Side-chain swaps in an antibody against an archaeal dephospho-CoA kinase

The target is the GTP-dependent dephospho-CoA kinase of Pyrobaculum arsenaticum, an enzyme of coenzyme A synthesis. The site is a patch of helices and loops where charged side chains surround a stretch of exposed backbone.

Target sequence: MTCYKLSRRRDLFAFPYPLTVWRDPPRSVEVVRDFVESYDIRHIYTVGDVVTRNFLEYGLAPTSVAVDEKTRRGIKVEGLGLYKRVIRVNNPPGYITEEAWAAVEEAVEGGVLIKVDGEEDMLSLAFIKLAPPRSVVAYGHYLGALVAIPVDWYRDSILRLFNYLEQCQQKA

Starting antibody Fv: VH: EVQLLESGGDLVQPGGSLRLSCAASGFKFWSIAMSWVRQAPGKGLEWVSAITGSGGETFYADSVKGRFTISRDNSQNTLYLQMNSLRVEDTAVYICAKDAAYFTGYFDYWGQGTLVTVSS VL: DIQMTQSPSSLSASVGDRVTITCRASQGIQSSLAWFQQKPGKAPKSLIESASHLETKVPTQFSGSGSGTDFTLTISSLQPEDFATYYCQQYDDYPYTFGGGTKVEIK

Structure prediction before any mutation:
Amino acid sequence: MTCYKLSRRRDLFAFPYPLTVWRDPPRSVEVVRDFVESYDIRHIYTVGDVVTRNFLEYGLAPTSVAVDEKTRRGIKVEGLGLYKRVIRVNNPPGYITEEAWAAVEEAVEGGVLIKVDGEEDMLSLAFIKLAPPRSVVAYGHYLGALVAIPVDWYRDSILRLFNYLEQCQQKA
Amino acid sequence: EVQLLESGGDLVQPGGSLRLSCAASGFKFWSIAMSWVRQAPGKGLEWVSAITGSGGETFYADSVKGRFTISRDNSQNTLYLQMNSLRVEDTAVYICAKDAAYFTGYFDYWGQGTLVTVSS
Amino acid sequence: DIQMTQSPSSLSASVGDRVTITCRASQGIQSSLAWFQQKPGKAPKSLIESASHLETKVPTQFSGSGSGTDFTLTISSLQPEDFATYYCQQYDDYPYTFGGGTKVEIK
Repeated sequence: MTCYKLSRRRDLFAFPYPLTVWRDPPRSVEVVRDFVESYDIRHIYTVGDVVTRNFLEYGLAPTSVAVDEKTRRGIKVEGLGLYKRVIRVNNPPGYITEEAWAAVEEAVEGGVLIKVDGEEDMLSLAFIKLAPPRSVVAYGHYLGALVAIPVDWYRDSILRLFNYLEQCQQKA
Repeated sequence: EVQLLESGGDLVQPGGSLRLSCAASGFKFWSIAMSWVRQAPGKGLEWVSAITGSGGETFYADSVKGRFTISRDNSQNTLYLQMNSLRVEDTAVYICAKDAAYFTGYFDYWGQGTLVTVSS
Repeated sequence: DIQMTQSPSSLSASVGDRVTITCRASQGIQSSLAWFQQKPGKAPKSLIESASHLETKVPTQFSGSGSGTDFTLTISSLQPEDFATYYCQQYDDYPYTFGGGTKVEIK
């Protein structure tokens, strides 16, 4: 997969796409759990330290997760030992690097913790593109909501955001 | 370290009841699906039942449906299997299995099992 | 239900032999296939998840391949400790189902 970087229409990347849950944890996780159980979801992916911590803490252990190294800045995500395969990637803010794509290709099969040096936000798009059927990709909205994307219903809509990305050359 | 310790296996007559327990430690029990798998003496593995981390969904093999009830107590980190109307063909070692996550169906850790013998 | 057909049911081989065990699903299961090793009187041990990914601390003579309906476990050079029964398991959907097992005996 080719490197991409955020170029224009940054407002569209901040839109609270369905399913957006405007509740504090643990309630936000409970809503997603009810959805997952009601609609036969088999795969749960979380992107971001807070979302991952909340899912693990409130009883919805993800299939694979992506977090950054910011956990040492006061946010501790317990339960990451569940993931036996750890992949470290470099991913600058606003980018989806080639190594991030490769890590997500592994992670969608399950059992992977991606540790991101940089920003993990854009990896949610990579998960949405690559996740199998019956998957949910969850990440945090900057206004405090939980966004949980059921890919069977919204993948194509979300993937239109790639029209606002530019291909990049990633320096080695 | 993940540990799964089954208990409650016994000798019981046909038509009887038995309750199995599996004590779990070393992981966040409430966020992980659990299963019971059985193995009759000299036979292969047979999945029996599964339960989601919340307990909100339960699943059963046809051979035990209506007779067995899986449950969990997340405050005690314990999985249960209530077995009613036991039959001779239910004789097996019953093994507690941990899912790798909430729903995957892949069992990354197994207990040693507890023997249930159903005979007259 | 997804039926798993495993073959052979048993085999005898010498130390150093290449051993191949196959598993066929009655419908497509993508890569949701695991392999387990069980020695007499012991609990099953996970070898491979997602059809081809070795579990931690599993020796490198073990490998898995396949997707869809046809899957293979290969032991590239049989060691004395590899005498065991091997099971495949699908985890694409409930009920989870196992192959009938392959007993590997050392000549």

Binder residues carry HC or LC for the heavy or light chain, and unlabelled residues belong to the target. Numbering runs sequentially along each chain. All structures and outcomes here come from computation, with nothing measured at the bench.

At the start, HC S31 and HC Y102 form backbone hydrogen bonds with A61 in a target loop, while HC T52, HC S54 and HC Y102 bond to E37 on a helix. The light chain meets R42, K84, R85, E109 and R134. Each trial alters the best design so far, called the parent, and is compared with it.

Trial 1 combines HC I32S, in the first heavy-chain binding loop, with LC E55K, in the second light-chain loop. Predicted affinity falls. In the parent, HC I32 rests against L82 and LC E55 forms a salt bridge with K84, but the variant cannot be placed reliably. Lost nonpolar contact and repulsion between lysines are both plausible causes.

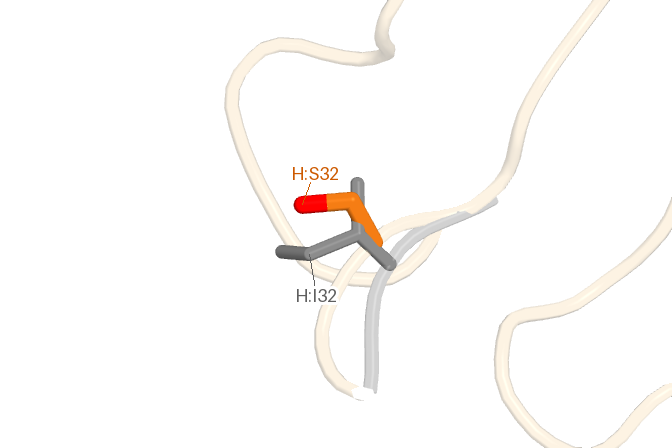
HC I32S with the old binder overlaid on the new pose, old side chain gray and new orange; target residues, blue in close-ups, are too distant to appear. In every panel, a dashed line is a polar contact in that particular model; a bond that most other predictions lack is treated as absent in the text.

Trial 2 makes HC I32M and, in the third heavy-chain loop, HC Y102Q. The result is expected to be a weaker binder. HC Y102 lies across R33, G59, L60 and A61, a surface glutamine probably covers less well, and methionine may fit L82 differently. With no dependable structure for the variant, neither swap can be singled out.

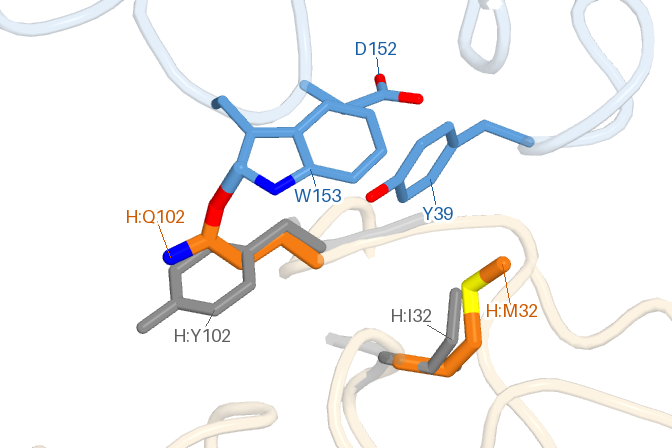
HC Y102Q and HC I32M, with the old binder overlaid on the new pose, near target Y39, D152 and W153.

Trial 3 pairs HC I32Y with HC T52S, in the second heavy-chain loop. Predicted affinity rises sharply. The tyrosine keeps the L82 contact and also reaches A61, while serine preserves the hydrogen bond to E37 with less bulk. Nearby, HC W30 settles against Y58 and G59, though some contacts elsewhere disappear. The ring may fill the space beside the target loop better, but the swaps share the credit, and both carry forward.

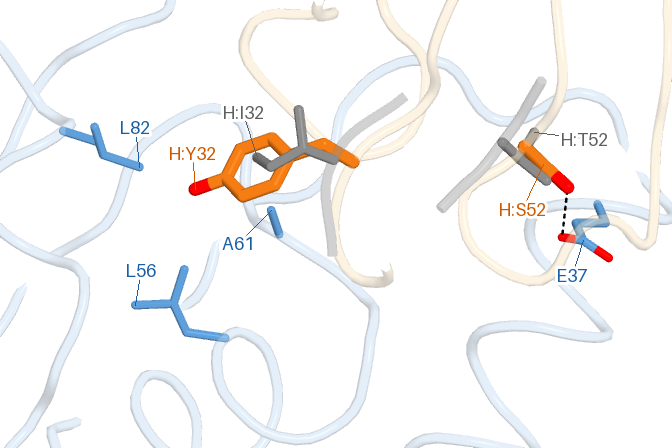
HC I32Y and HC T52S with target E37, L56, A61 and L82.

Trial 4 brings HC S31G and HC S52T, and predicted affinity falls steeply. The parent's HC S31 hydrogen bonds to the backbone of L56, G59 and A61. Glycine removes its hydroxyl and may loosen the loop, while threonine puts a methyl group back near E37. These are guesses, since the variant's placement is uncertain.

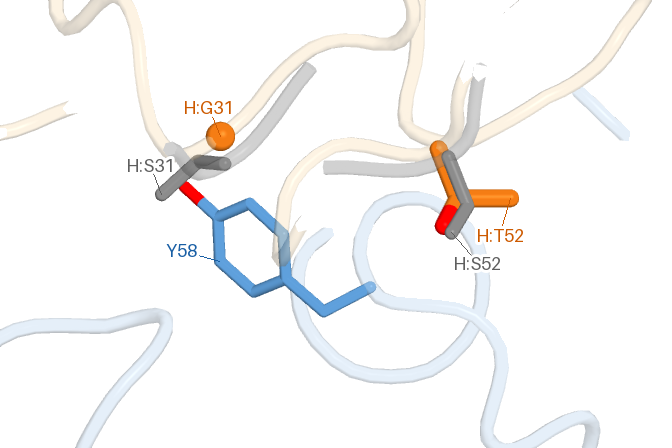
HC S31G and HC S52T, with the old binder overlaid on the new pose, near target Y58.

In trial 5, HC S52T comes with HC S54W. This design is expected to be a much weaker binder. Both parent serines hydrogen bond to E37, and no trustworthy arrangement emerges without them. Tryptophan could crowd that acid, although HC S52T also features in the previous loss and may itself contribute.

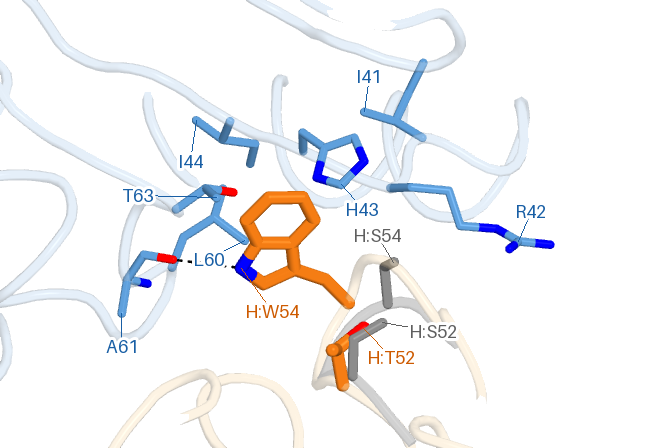
HC S54W and HC S52T, with the old binder overlaid on the new pose, among target residues including R42, H43, L60 and A61.

Trial 6 makes HC E57R and LC S50A, each in its chain's second loop. Predicted affinity rises by a wide margin. The old glutamate sits against E37, acid beside acid, whereas arginine keeps that contact and adds a hydrogen bond to the E37 backbone. LC A50 gives up a bond to the backbone of E109 but still touches that residue. Relief of charge repulsion is a likely explanation, though the pair does not isolate it. Both swaps join the parent.

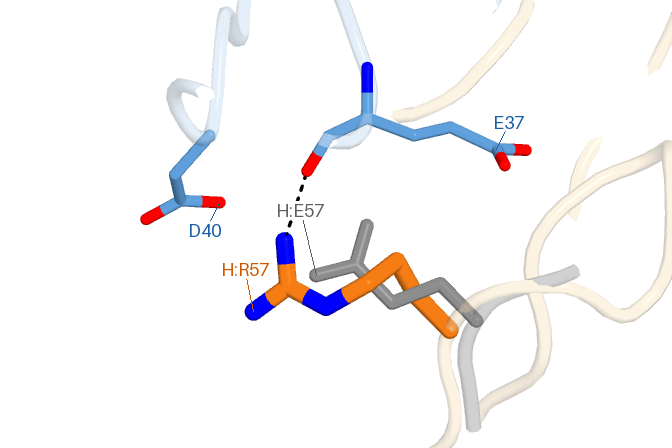
HC E57R with target E37 and D40.

Trial 7 is a single swap in the third heavy-chain loop, HC T104S. Predicted affinity stays about level. Threonine touches H43 and T63, while the smaller serine only grazes R42. New hydrogen bonds to R42 from the backbones of HC F103 and LC Y91 may offset the loss. The parent is kept.

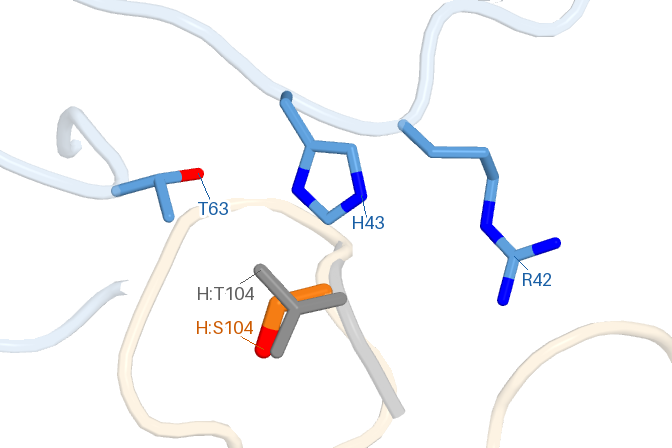
HC T104S with target R42, H43 and T63.

Trial 8 tries HC T104Q, which leaves predicted affinity essentially unchanged. Glutamine holds on to T63 but lets go of H43, and neighbouring HC F103 comes to lie against V36, E37 and R42. The exchange appears to be an even one, so threonine stays.

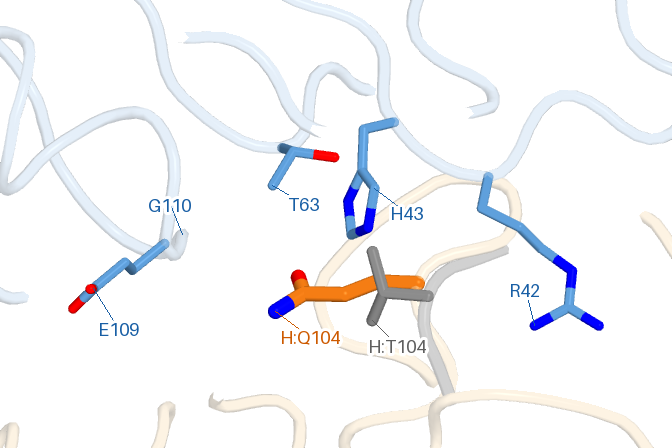
HC T104Q with target R42, H43, T63, E109 and G110.

Trial 9 makes HC A101V in the same loop. A much weaker binder is expected. Alanine only brushes A61, P62 and T63, and valine presses against them more fully, but HC S31 loses its hydrogen bonds to L56, G59 and A61. The branched side chain seems to act as a wedge, gaining local contact at the expense of the backbone pairing next door.

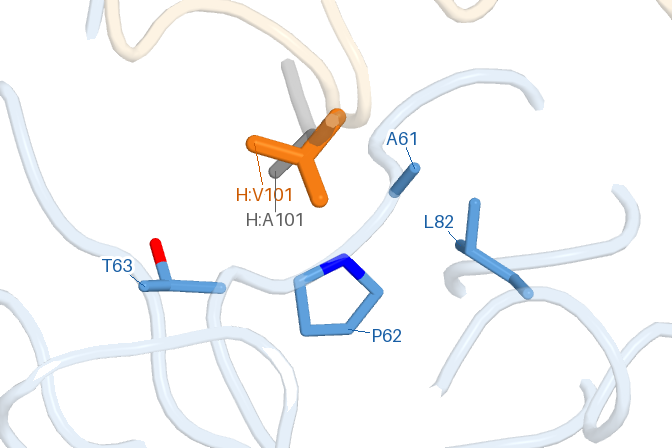
HC A101V with target A61, P62, T63 and L82.

Trial 10 introduces HC F59R at the edge of the second heavy-chain loop. Predicted affinity hardly moves. Phenylalanine has no consistent partner, whereas arginine forms a salt bridge with D40. However, contacts with T63, R85 and E109 slip elsewhere, and surface salt bridges often add little because water competes for both charges. The swap is not retained.

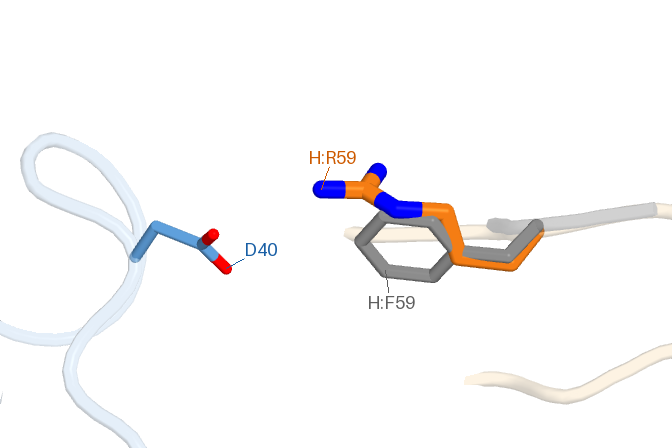
HC F59R with target D40.

Trial 11 tests HC T104Y, and predicted affinity rises. Tyrosine gives up H43, keeps T63, and extends to touch G110 and hydrogen bond to the backbone of E109. HC F103 gains the same contacts it did with glutamine here, so the benefit more likely comes from the tyrosine's own reach. This design becomes the parent.

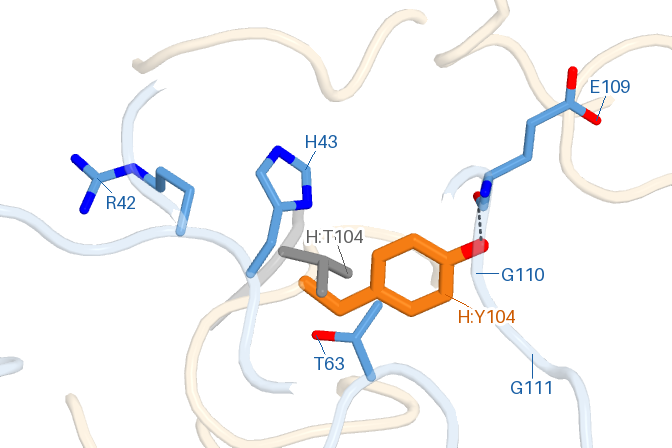
HC T104Y with target R42, H43, T63, E109, G110 and G111.

Trial 12 combines HC A101S with LC T56Q, in the second light-chain loop. The variant is expected to be a weaker binder. Serine sits more firmly against A61 than alanine does, and glutamine keeps threonine's contact with K84. Elsewhere, LC H53 loses its contact with E106 and its hydrogen bond to E109. A hydroxyl may suit the tight space at HC 101 poorly, but the local contacts do not explain the drop.

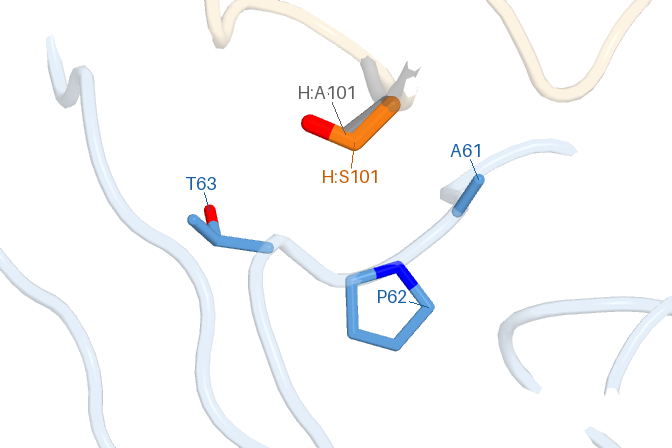
HC A101S with target A61, P62 and T63.

Trial 13 makes LC T56W and, in the third light-chain loop, LC Y94E. Predicted affinity is much the same. Tryptophan still leans on K84, and glutamate turns the tyrosine's contact with R42 into a salt bridge. Meanwhile HC W30 leaves Y58 and G59, and HC R57 loses its bond to the E37 backbone. Gains and losses may cancel, and the parent stands.

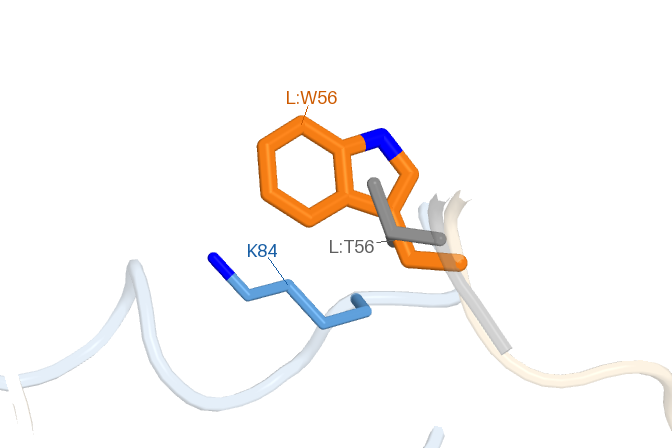
LC T56W with target K84.

Trial 14 pairs HC S54Y with LC E55Q, and predicted affinity holds roughly steady. Tyrosine trades the hydrogen bond to E37 for contact with R33, while glutamine gives up the K84 salt bridge and scarcely reaches the lysine. A new salt bridge between HC K28 and E78 may compensate. Neither swap is adopted.

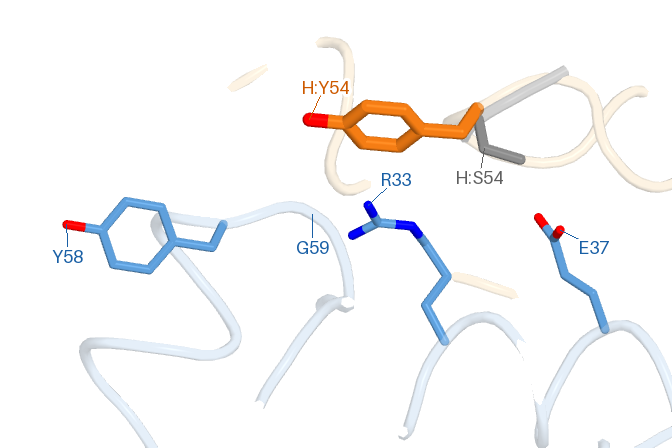
HC S54Y with target R33, E37, Y58 and G59.

The best design overall comes from trial 11 and is expected to be a much stronger binder than the start. It carries HC I32Y, HC T52S, HC E57R, HC T104Y and LC S50A. Its interface is modelled with confidence and includes salt bridges from HC R57 to D40 and from LC D93 to R42 and R134.

Final sequence: VH: EVQLLESGGDLVQPGGSLRLSCAASGFKFWSYAMSWVRQAPGKGLEWVSAISGSGGRTFYADSVKGRFTISRDNSQNTLYLQMNSLRVEDTAVYICAKDAAYFYGYFDYWGQGTLVTVSS VL: DIQMTQSPSSLSASVGDRVTITCRASQGIQSSLAWFQQKPGKAPKSLIEAASHLETKVPTQFSGSGSGTDFTLTISSLQPEDFATYYCQQYDDYPYTFGGGTKVEIK

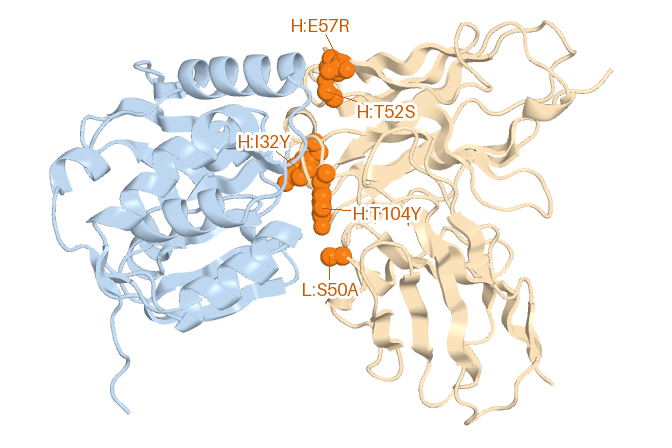
The whole final complex, with the target pale blue, the binder pale orange and side chains that differ from the start as orange spheres.

The predictions favor a binder that lies close along the target backbone from L56 to A61, held by serine at HC 31 and tyrosine at HC 102, with a small alanine at HC 101. At HC 104 they prefer a tyrosine long enough to reach E109 and G110. They also favor tyrosine at HC 32 together with serine at HC 52, and arginine at HC 57, facing acidic E37 and D40, together with alanine at LC 50, though these were tested only as pairs.

The clearest thing to avoid is branched bulk at HC 101. Paired swaps also argue against glycine at HC 31, a return to threonine at HC 52, loss of the ring at HC 102, and a positive charge at LC 55 opposite K84. New salt bridges from HC 59 or LC 94 come with no predicted gain, so an added contact is best judged alongside what it disturbs elsewhere.